A nanobody against flagellar protein FliT

We start with a nanobody modelled against the helices of flagellar protein FliT, from the PVC group of bacteria. Every structure here, and every rise, fall or lack of change in affinity, is a computed estimate rather than a measurement.

The target: MNVQDLLEQLDVIEGRLERSFCQGRFDTFNQLLSDRLVLLKQARQLPDNECLFQHAREQSARWKELLAKTIHDQRQRQEQNRKIKGYGRGGVRPGRVLNRSV

The starting nanobody: QVQLQESGGGLVQAGGSLRLSCAGSGRTNGIVKWAWFRQAPGKEREFVSSIGKFLGFRVYRDSVKGRFTIARDNAANAVYLQMNSLKPEDTAVYYCAALDYNEVKRYWGQGTQVTVSS

Here is the predicted structure of the unmutated complex.
Amino acid sequence: MNVQDLLEQLDVIEGRLERSFCQGRFDTFNQLLSDRLVLLKQARQLPDNECLFQHAREQSARWKELLAKTIHDQRQRQEQNRKIKGYGRGGVRPGRVLNRSV
Amino acid sequence: QVQLQESGGGLVQAGGSLRLSCAGSGRTNGIVKWAWFRQAPGKEREFVSSIGKFLGFRVYRDSVKGRFTIARDNAANAVYLQMNSLKPEDTAVYYCAALDYNEVKRYWGQGTQVTVSS
Repeated sequence: MNVQDLLEQLDVIEGRLERSFCQGRFDTFNQLLSDRLVLLKQARQLPDNECLFQHAREQSARWKELLAKTIHDQRQRQEQNRKIKGYGRGGVRPGRVLNRSV
Repeated sequence: QVQLQESGGGLVQAGGSLRLSCAGSGRTNGIVKWAWFRQAPGKEREFVSSIGKFLGFRVYRDSVKGRFTIARDNAANAVYLQMNSLKPEDTAVYYCAALDYNEVKRYWGQGTQVTVSS
């Protein structure tokens, strides 16, 4: 297994992560994150792996941006719902933050 | 089962712009990612940019960030690469690629030549 083969498998996992997130299949999403970590561990053992990890970091940055926006938007909607209903309380709940890194 | 056809390549002066297009046909409902790769003579094929079908996550090779923009049209099964501020080192055959959900492989177009003269 060389770096190019692992990069191709990483691309598959990344596409499946996006699909499962959109479908709300978060058990599948979490399994795919675990699969991604296993793949990155394998890639760390290979020479000339820099392009794979640059690619992986770019994808991780996109997830961090999306998840941060999701948490912010959820907090804003809960704040608006509290004002609309006249209640001074809001169960502010963070979005699903997946604390996984490359 | 997926056919990809690139267009939009050509000869351009350094600093110029080109827009590449890639049309997908066939069984495209399994595609999860679109990508552009390029290959200069005597070099390995290299990743340029990708865009996810579902969330539209864009990834770029460092050397093209800020100059190239990938876009997609899911309804038309098409992907585009807007290339600005072109440099002679961007000269290559550019390949469209589509990644199938169920397989660890990409479908490839036949390529379109981009030549940037100084």

The nanobody's CDR2 loop lays Phe54, Leu55 and Phe57 around the target's Glu18, with the latter two reaching a hydrophobic patch around Trp63. CDR3 lies along the target's Asp11, Val12, Arg16 and Arg19. Lys33 of CDR1 pairs with the target's Asp11 and Glu14, while the framework meets its Gln54, His55 and Glu58. Each round modifies the working design, meaning the best one so far.

What does L55I+E103L do? The binder's Leu55 rests against the target's Glu18, Phe21, Cys22 and Trp63, while Glu103 has no lasting partner. Predicted affinity is about the same, and the working design stands. Isoleucine keeps those contacts and adds the target's Leu66, and Leu103 grazes its Val12. The patch seems to accept a similar hydrophobic shape.

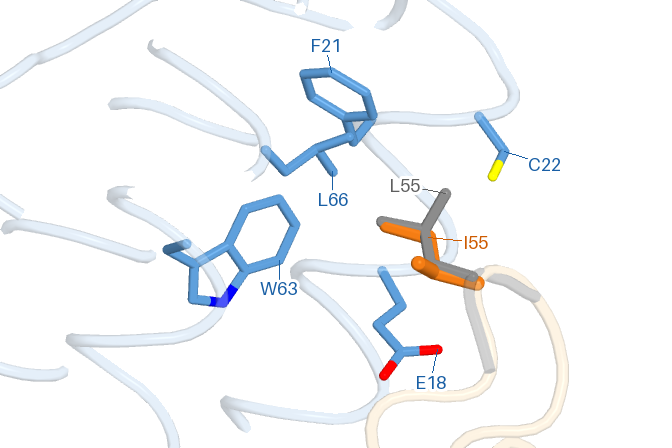
L55I, with the old side chain in gray, the new in orange, and the target's Glu18, Phe21, Cys22, Trp63 and Leu66 in blue. Throughout, dashed lines are the polar contacts of just the one model drawn; the description keeps to bonds found in a majority of the models.

What about L55G, which removes the side chain from that same patch? Predicted affinity decreases sharply, and the substitution is dropped. The nanobody can no longer be placed reliably, probably because glycine leaves the hydrophobic surface uncovered and loosens the loop.

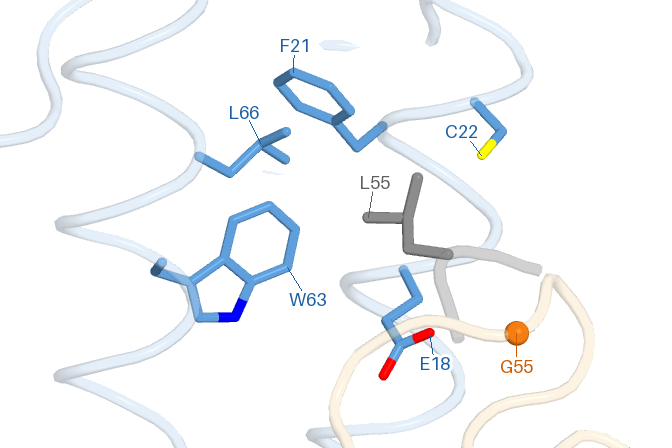
L55G laid onto the earlier design's pose, beside the target's Glu18, Phe21, Cys22, Trp63 and Leu66.

How does K53E+F54L fare? In CDR2, Lys53 only brushes the target's Glu18, while Phe54 lies against Glu18 and Arg19. The pair is expected to hurt and is set aside. Leu54 touches the target's Arg19 and Cys22 but leaves Glu18, which Glu53 still brushes. Either losing the ring or bringing two acids together could be responsible.

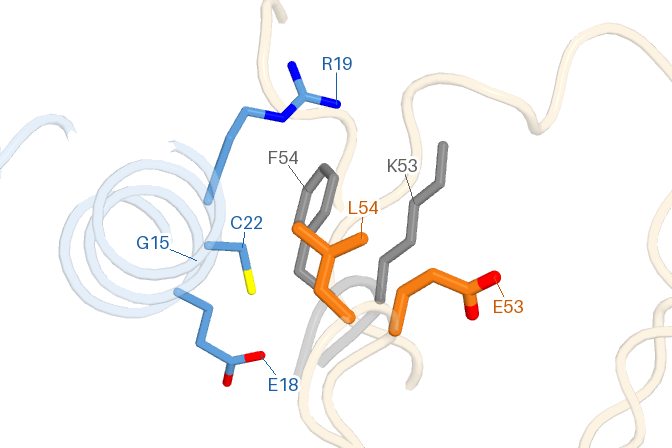
K53E+F54L near the target's Gly15, Glu18, Arg19 and Cys22.

Can one ring replace another in F57H? The binder's Phe57 touches the target's Glu18, Arg62, Trp63 and Leu66. Predicted affinity decreases greatly, so phenylalanine stays. No dependable pose emerges, and the likely reason is that histidine is too small and polar for this site.

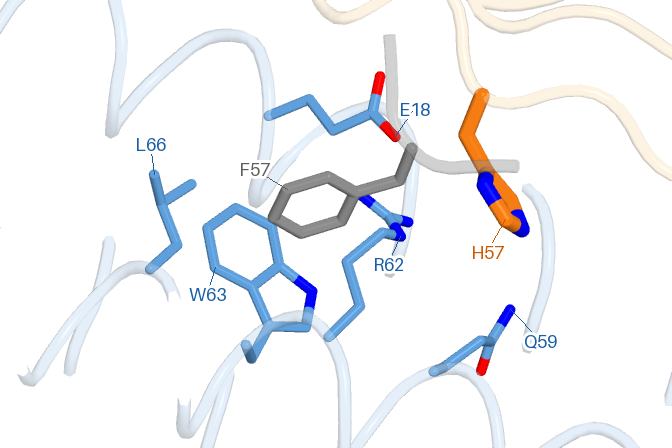
F57H among the target's Glu18, Gln59, Arg62, Trp63 and Leu66.

What happens in CDR3 with V104P, where the valine leans on the target's Val12? The predicted effect is neutral, and valine is retained. Proline only skims Val12, which suggests that this contact contributes little.

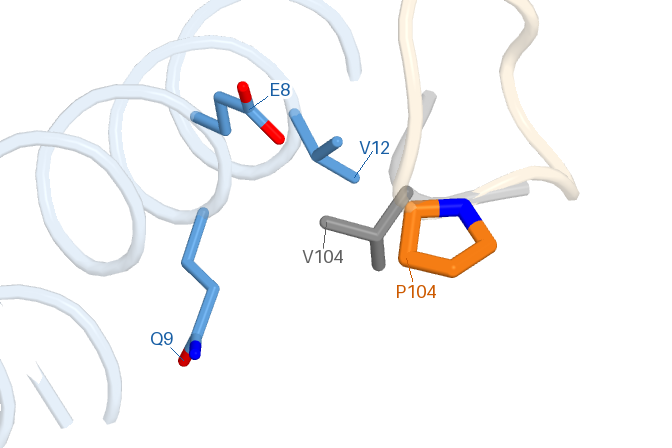
V104P beside the target's Glu8, Gln9 and Val12.

What of L55G+F57Y, which alters both CDR2 residues that touch the target's Trp63? It is expected to hurt badly and is discarded. The complex has no trustworthy arrangement. Since L55G alone does similar damage, we learn little about the tyrosine.

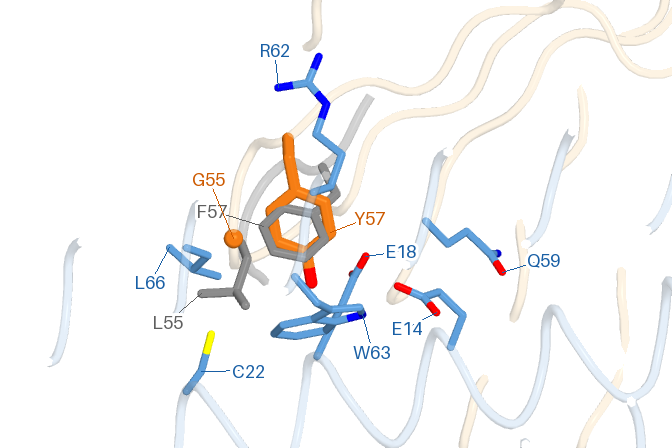
L55G+F57Y with target residues including Glu18, Cys22, Arg62 and Trp63.

Which way does G56S+R106Q go? Gly56 in CDR2 just reaches the target's Glu18, and Arg106 in CDR3 forms a salt bridge with its Asp11. Predicted affinity decreases steeply, and neither substitution is kept. The pose becomes uncertain. Serine may strain a turn that needs glycine, and neutral glutamine cannot make the salt bridge, but we cannot separate these effects.

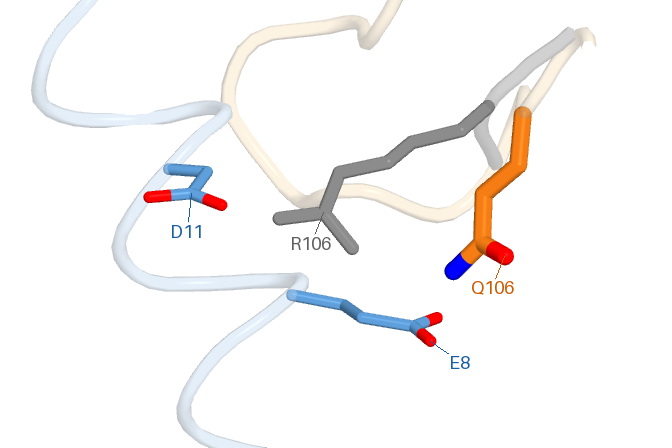
R106Q laid onto the earlier design's pose, near the target's Glu8 and Asp11.

And F57Y+N102Y? Phe57 sits against the target's Glu18, Arg62, Trp63 and Leu66, whereas Asn102 in CDR3 makes no consistent contact. Predicted affinity decreases by a wide margin, so the working design is unchanged. No reliable placement is found. An added hydroxyl at the closely surrounded position 57 is the likelier culprit, though Tyr102 may contribute.

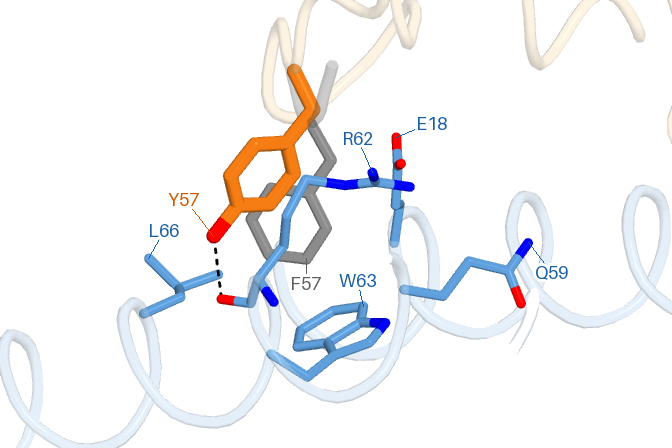
F57Y among the target's Glu18, Gln59, Arg62, Trp63 and Leu66.

What does a long side chain bring in G52M, at a CDR2 glycine that hardly meets the target's Glu18? It is expected to hurt severely and is rejected. The modelled nanobody finds no secure position. There may be no room for methionine here, or the loop may need glycine's backbone freedom.

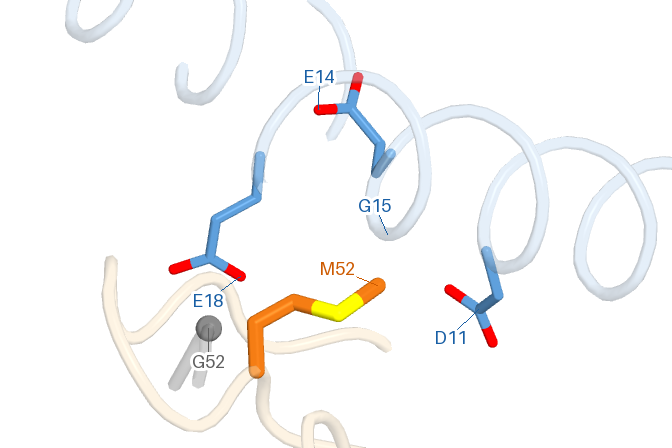
G52M near the target's Asp11, Glu14, Gly15 and Glu18.

What if a ring gives way to a charge, in Y101E? Tyr101 in CDR3 lies against the target's Arg16 and Arg19, with a backbone hydrogen bond to the first and a hydrogen bond to the second. Predicted affinity increases, and this becomes the working design. Glu101 forms salt bridges with both arginines, and the binder's Phe54 gains a backbone hydrogen bond to the target's Glu18. Two positive charges a helical turn apart appear to suit an acid better than an aromatic ring.

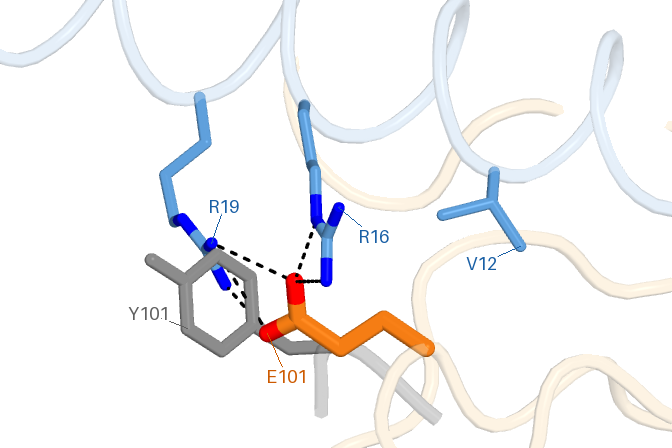
Y101E beside the target's Val12, Arg16 and Arg19.

What should we expect from R58T+K105R? Arg58 in CDR2 has no stable partner, and Lys105 in CDR3 grazes the target's Glu8. The pair is expected to help, and both are carried forward. Thr58 hydrogen bonds to the target's Arg62, Arg105 still only grazes Glu8, and the binder's Val104 leaves the target's Gln9 and Val12. Removing a positive charge near Arg62 may matter, but neither substitution is tested alone.

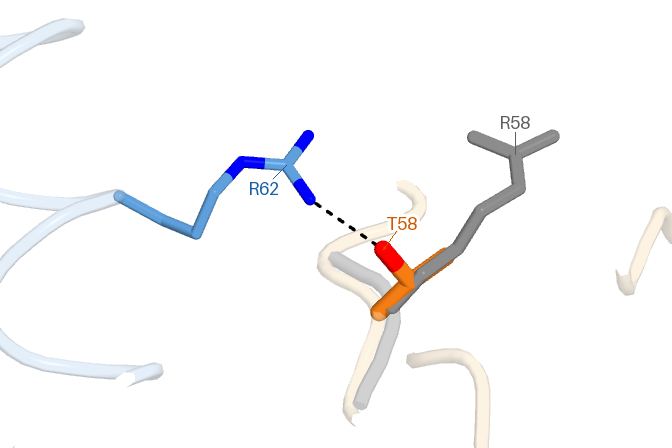
R58T beside the target's Arg62.

How about F54Y+N102D? The binder's Phe54 lies on the target's Glu18 and Arg19, while Asn102 remains unengaged. Predicted affinity decreases, and the pair is left behind. Tyr54 makes the same contacts as phenylalanine and Asp102 finds no regular partner, so the contacts do not explain this result.

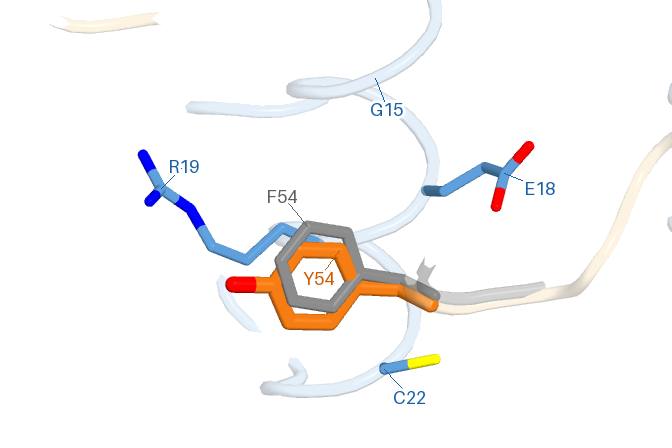
F54Y near the target's Gly15, Glu18, Arg19 and Cys22.

Where does L55M+L99A take us? Leu55 covers the hydrophobic patch, and Leu99 in CDR3 rests on the target's Asp11 and Val12. Predicted affinity increases, and both join the working design. Met55 keeps leucine's partners, while Ala99 scarcely reaches its own. Elsewhere, the binder's Lys33, Phe57 and Asp62 gain hydrogen bonds to the target's His55, Glu18 and Gln54 respectively, though some contacts go, including that of Phe57 with the target's Leu66. A flexible methionine and a smaller alanine may together let the surfaces settle more comfortably.

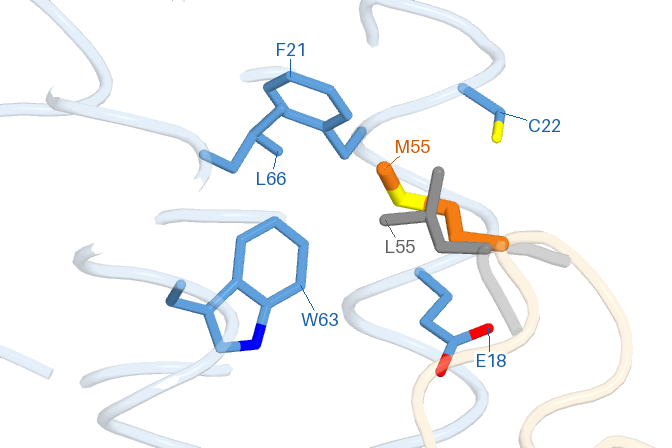
L55M among the target's Glu18, Phe21, Cys22, Trp63 and Leu66.

What does more bulk do in M55W+G56Q? Met55 occupies the patch, and Gly56 now makes a backbone hydrogen bond to the target's Glu18. The pair is expected to hurt greatly and is not adopted. Trp55 reaches the target's Leu66 but loses Phe21 and Trp63, and Gln56 lacks glycine's hydrogen bond. The enlarged loop tip probably fits poorly, through either substitution or both.

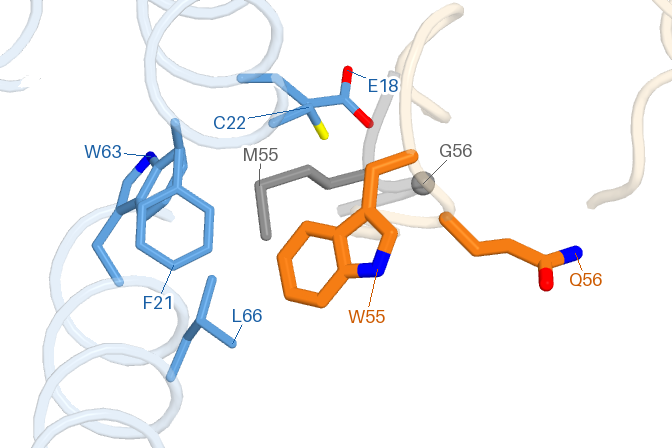
M55W+G56Q with the target's Glu18, Phe21, Cys22, Trp63 and Leu66.

What follows from G56V+A99R? Gly56 bonds to the target's Glu18, while Ala99 lightly touches its Asp11 and Val12. Predicted affinity decreases sharply, and the working design stands. Arg99 gains salt bridges to the target's Glu8 and Asp11, but the nanobody shifts, Val56 loses contact and Phe54 loses its backbone bond to Glu18. New charge pairs apparently cannot make up for a disturbed CDR2.

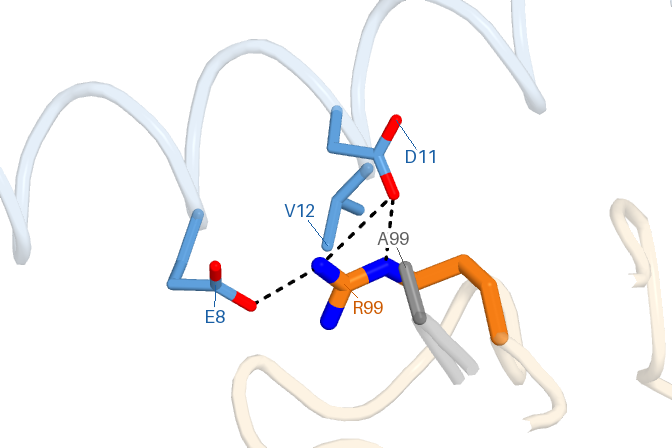
A99R beside the target's Glu8, Asp11 and Val12.

What about changing neighbors, in G56Q+F57Y? Both old residues make backbone hydrogen bonds to the target's Glu18, and Phe57 also lies against Glu18, Arg62 and Trp63. This round is expected to hurt, and it is not kept. Both bonds disappear, and Tyr57 retains only the target's Arg62. That fits a preference for glycine followed by phenylalanine, without showing which matters more.

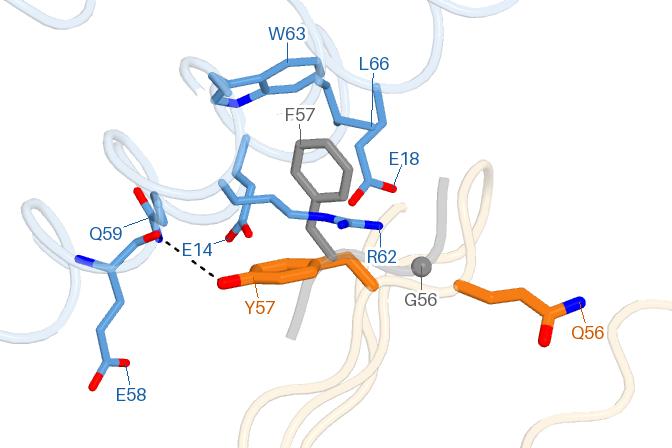
G56Q+F57Y with target residues including Glu18, Arg62, Trp63 and Leu66.

How does a polar side chain fare in V59N? The binder's Val59 touches the target's His55, Glu58 and Gln59. Predicted affinity is essentially unchanged, so valine stays. Asparagine hydrogen bonds to all of them, while the framework's Phe47 loses the target's His55. The new bonds may only repay the cost of taking polar groups out of water.

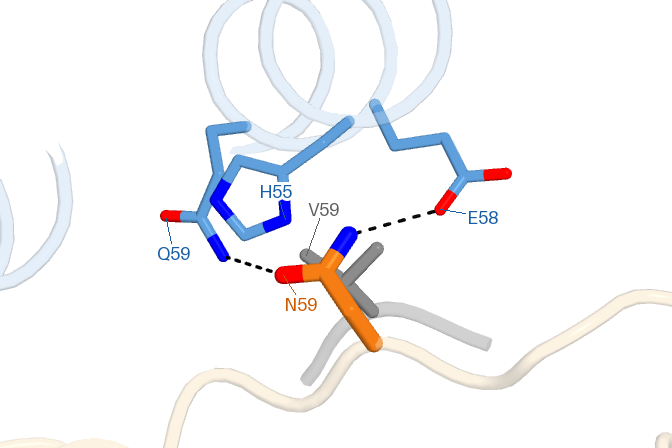
V59N beside the target's His55, Glu58 and Gln59.

What does A99P+R106E do to CDR3? Ala99 skims the target's Asp11 and Val12, while Arg106 has a salt bridge to Asp11 and a backbone hydrogen bond to Glu8. Predicted affinity decreases greatly, and the pair is dropped. The nanobody moves, and neither new residue holds a contact. Glutamate is probably repelled by the target's acids, although proline may also distort the loop.

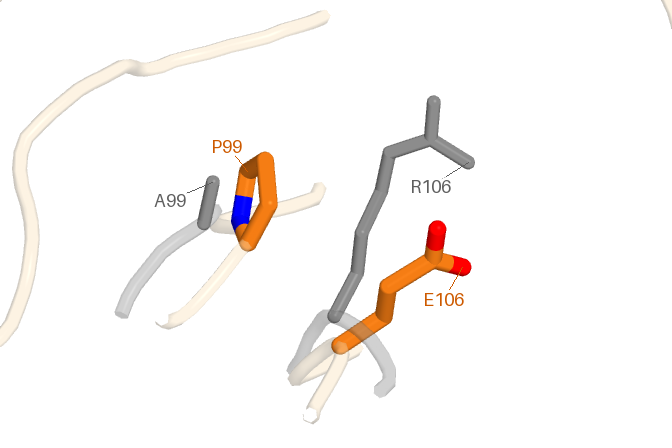
A99P+R106E, with the old binder laid onto the new pose and no target residue close enough to draw.

The best design overall carries L55M+R58T+L99A+Y101E+K105R. Its predicted affinity is far higher than that of the start, and its interface is modelled with confidence.

Its sequence: QVQLQESGGGLVQAGGSLRLSCAGSGRTNGIVKWAWFRQAPGKEREFVSSIGKFMGFTVYRDSVKGRFTIARDNAANAVYLQMNSLKPEDTAVYYCAAADENEVRRYWGQGTQVTVSS

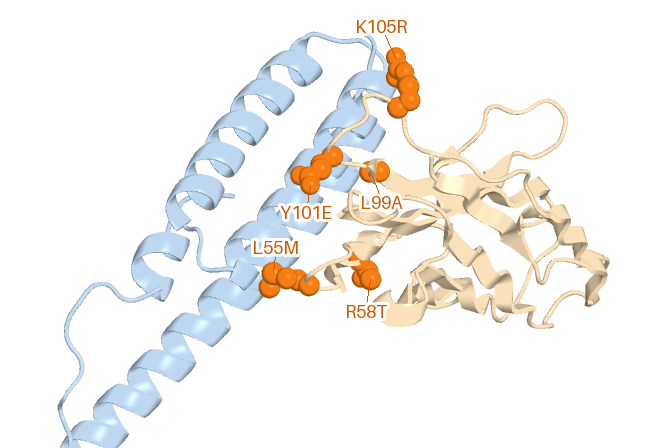
The whole final complex, with the target pale blue, the binder pale orange and the side chains that differ from the start as orange spheres.

So what does FliT want from a binder? The predictions favor a CDR2 whose residues 54 to 57 make backbone hydrogen bonds with the target's Glu18. Position 55 calls for a medium-sized hydrophobic side chain, such as methionine, leucine or isoleucine, against the target's Phe21, Cys22 and Trp63. Phenylalanine is favored at 54 and 57 and glycine at 52 and 56, though the evidence for 54 and 56 comes only from paired substitutions.

Around that core, the predictions favor complementary charges. In the final model, the binder's Glu101 pairs with the target's Arg16 and Arg19, Lys33 and Arg106 with its Asp11, Arg105 with its Asp5 and Glu8, and Lys65 with its Glu58. Binder position 99 can be small, and 59 and 104 tolerate the substitutions tried. The predictions argue against stripping the side chain from 55, making the ring at 57 more polar, crowding the CDR2 glycines, and probably against giving up the positive charge at 106.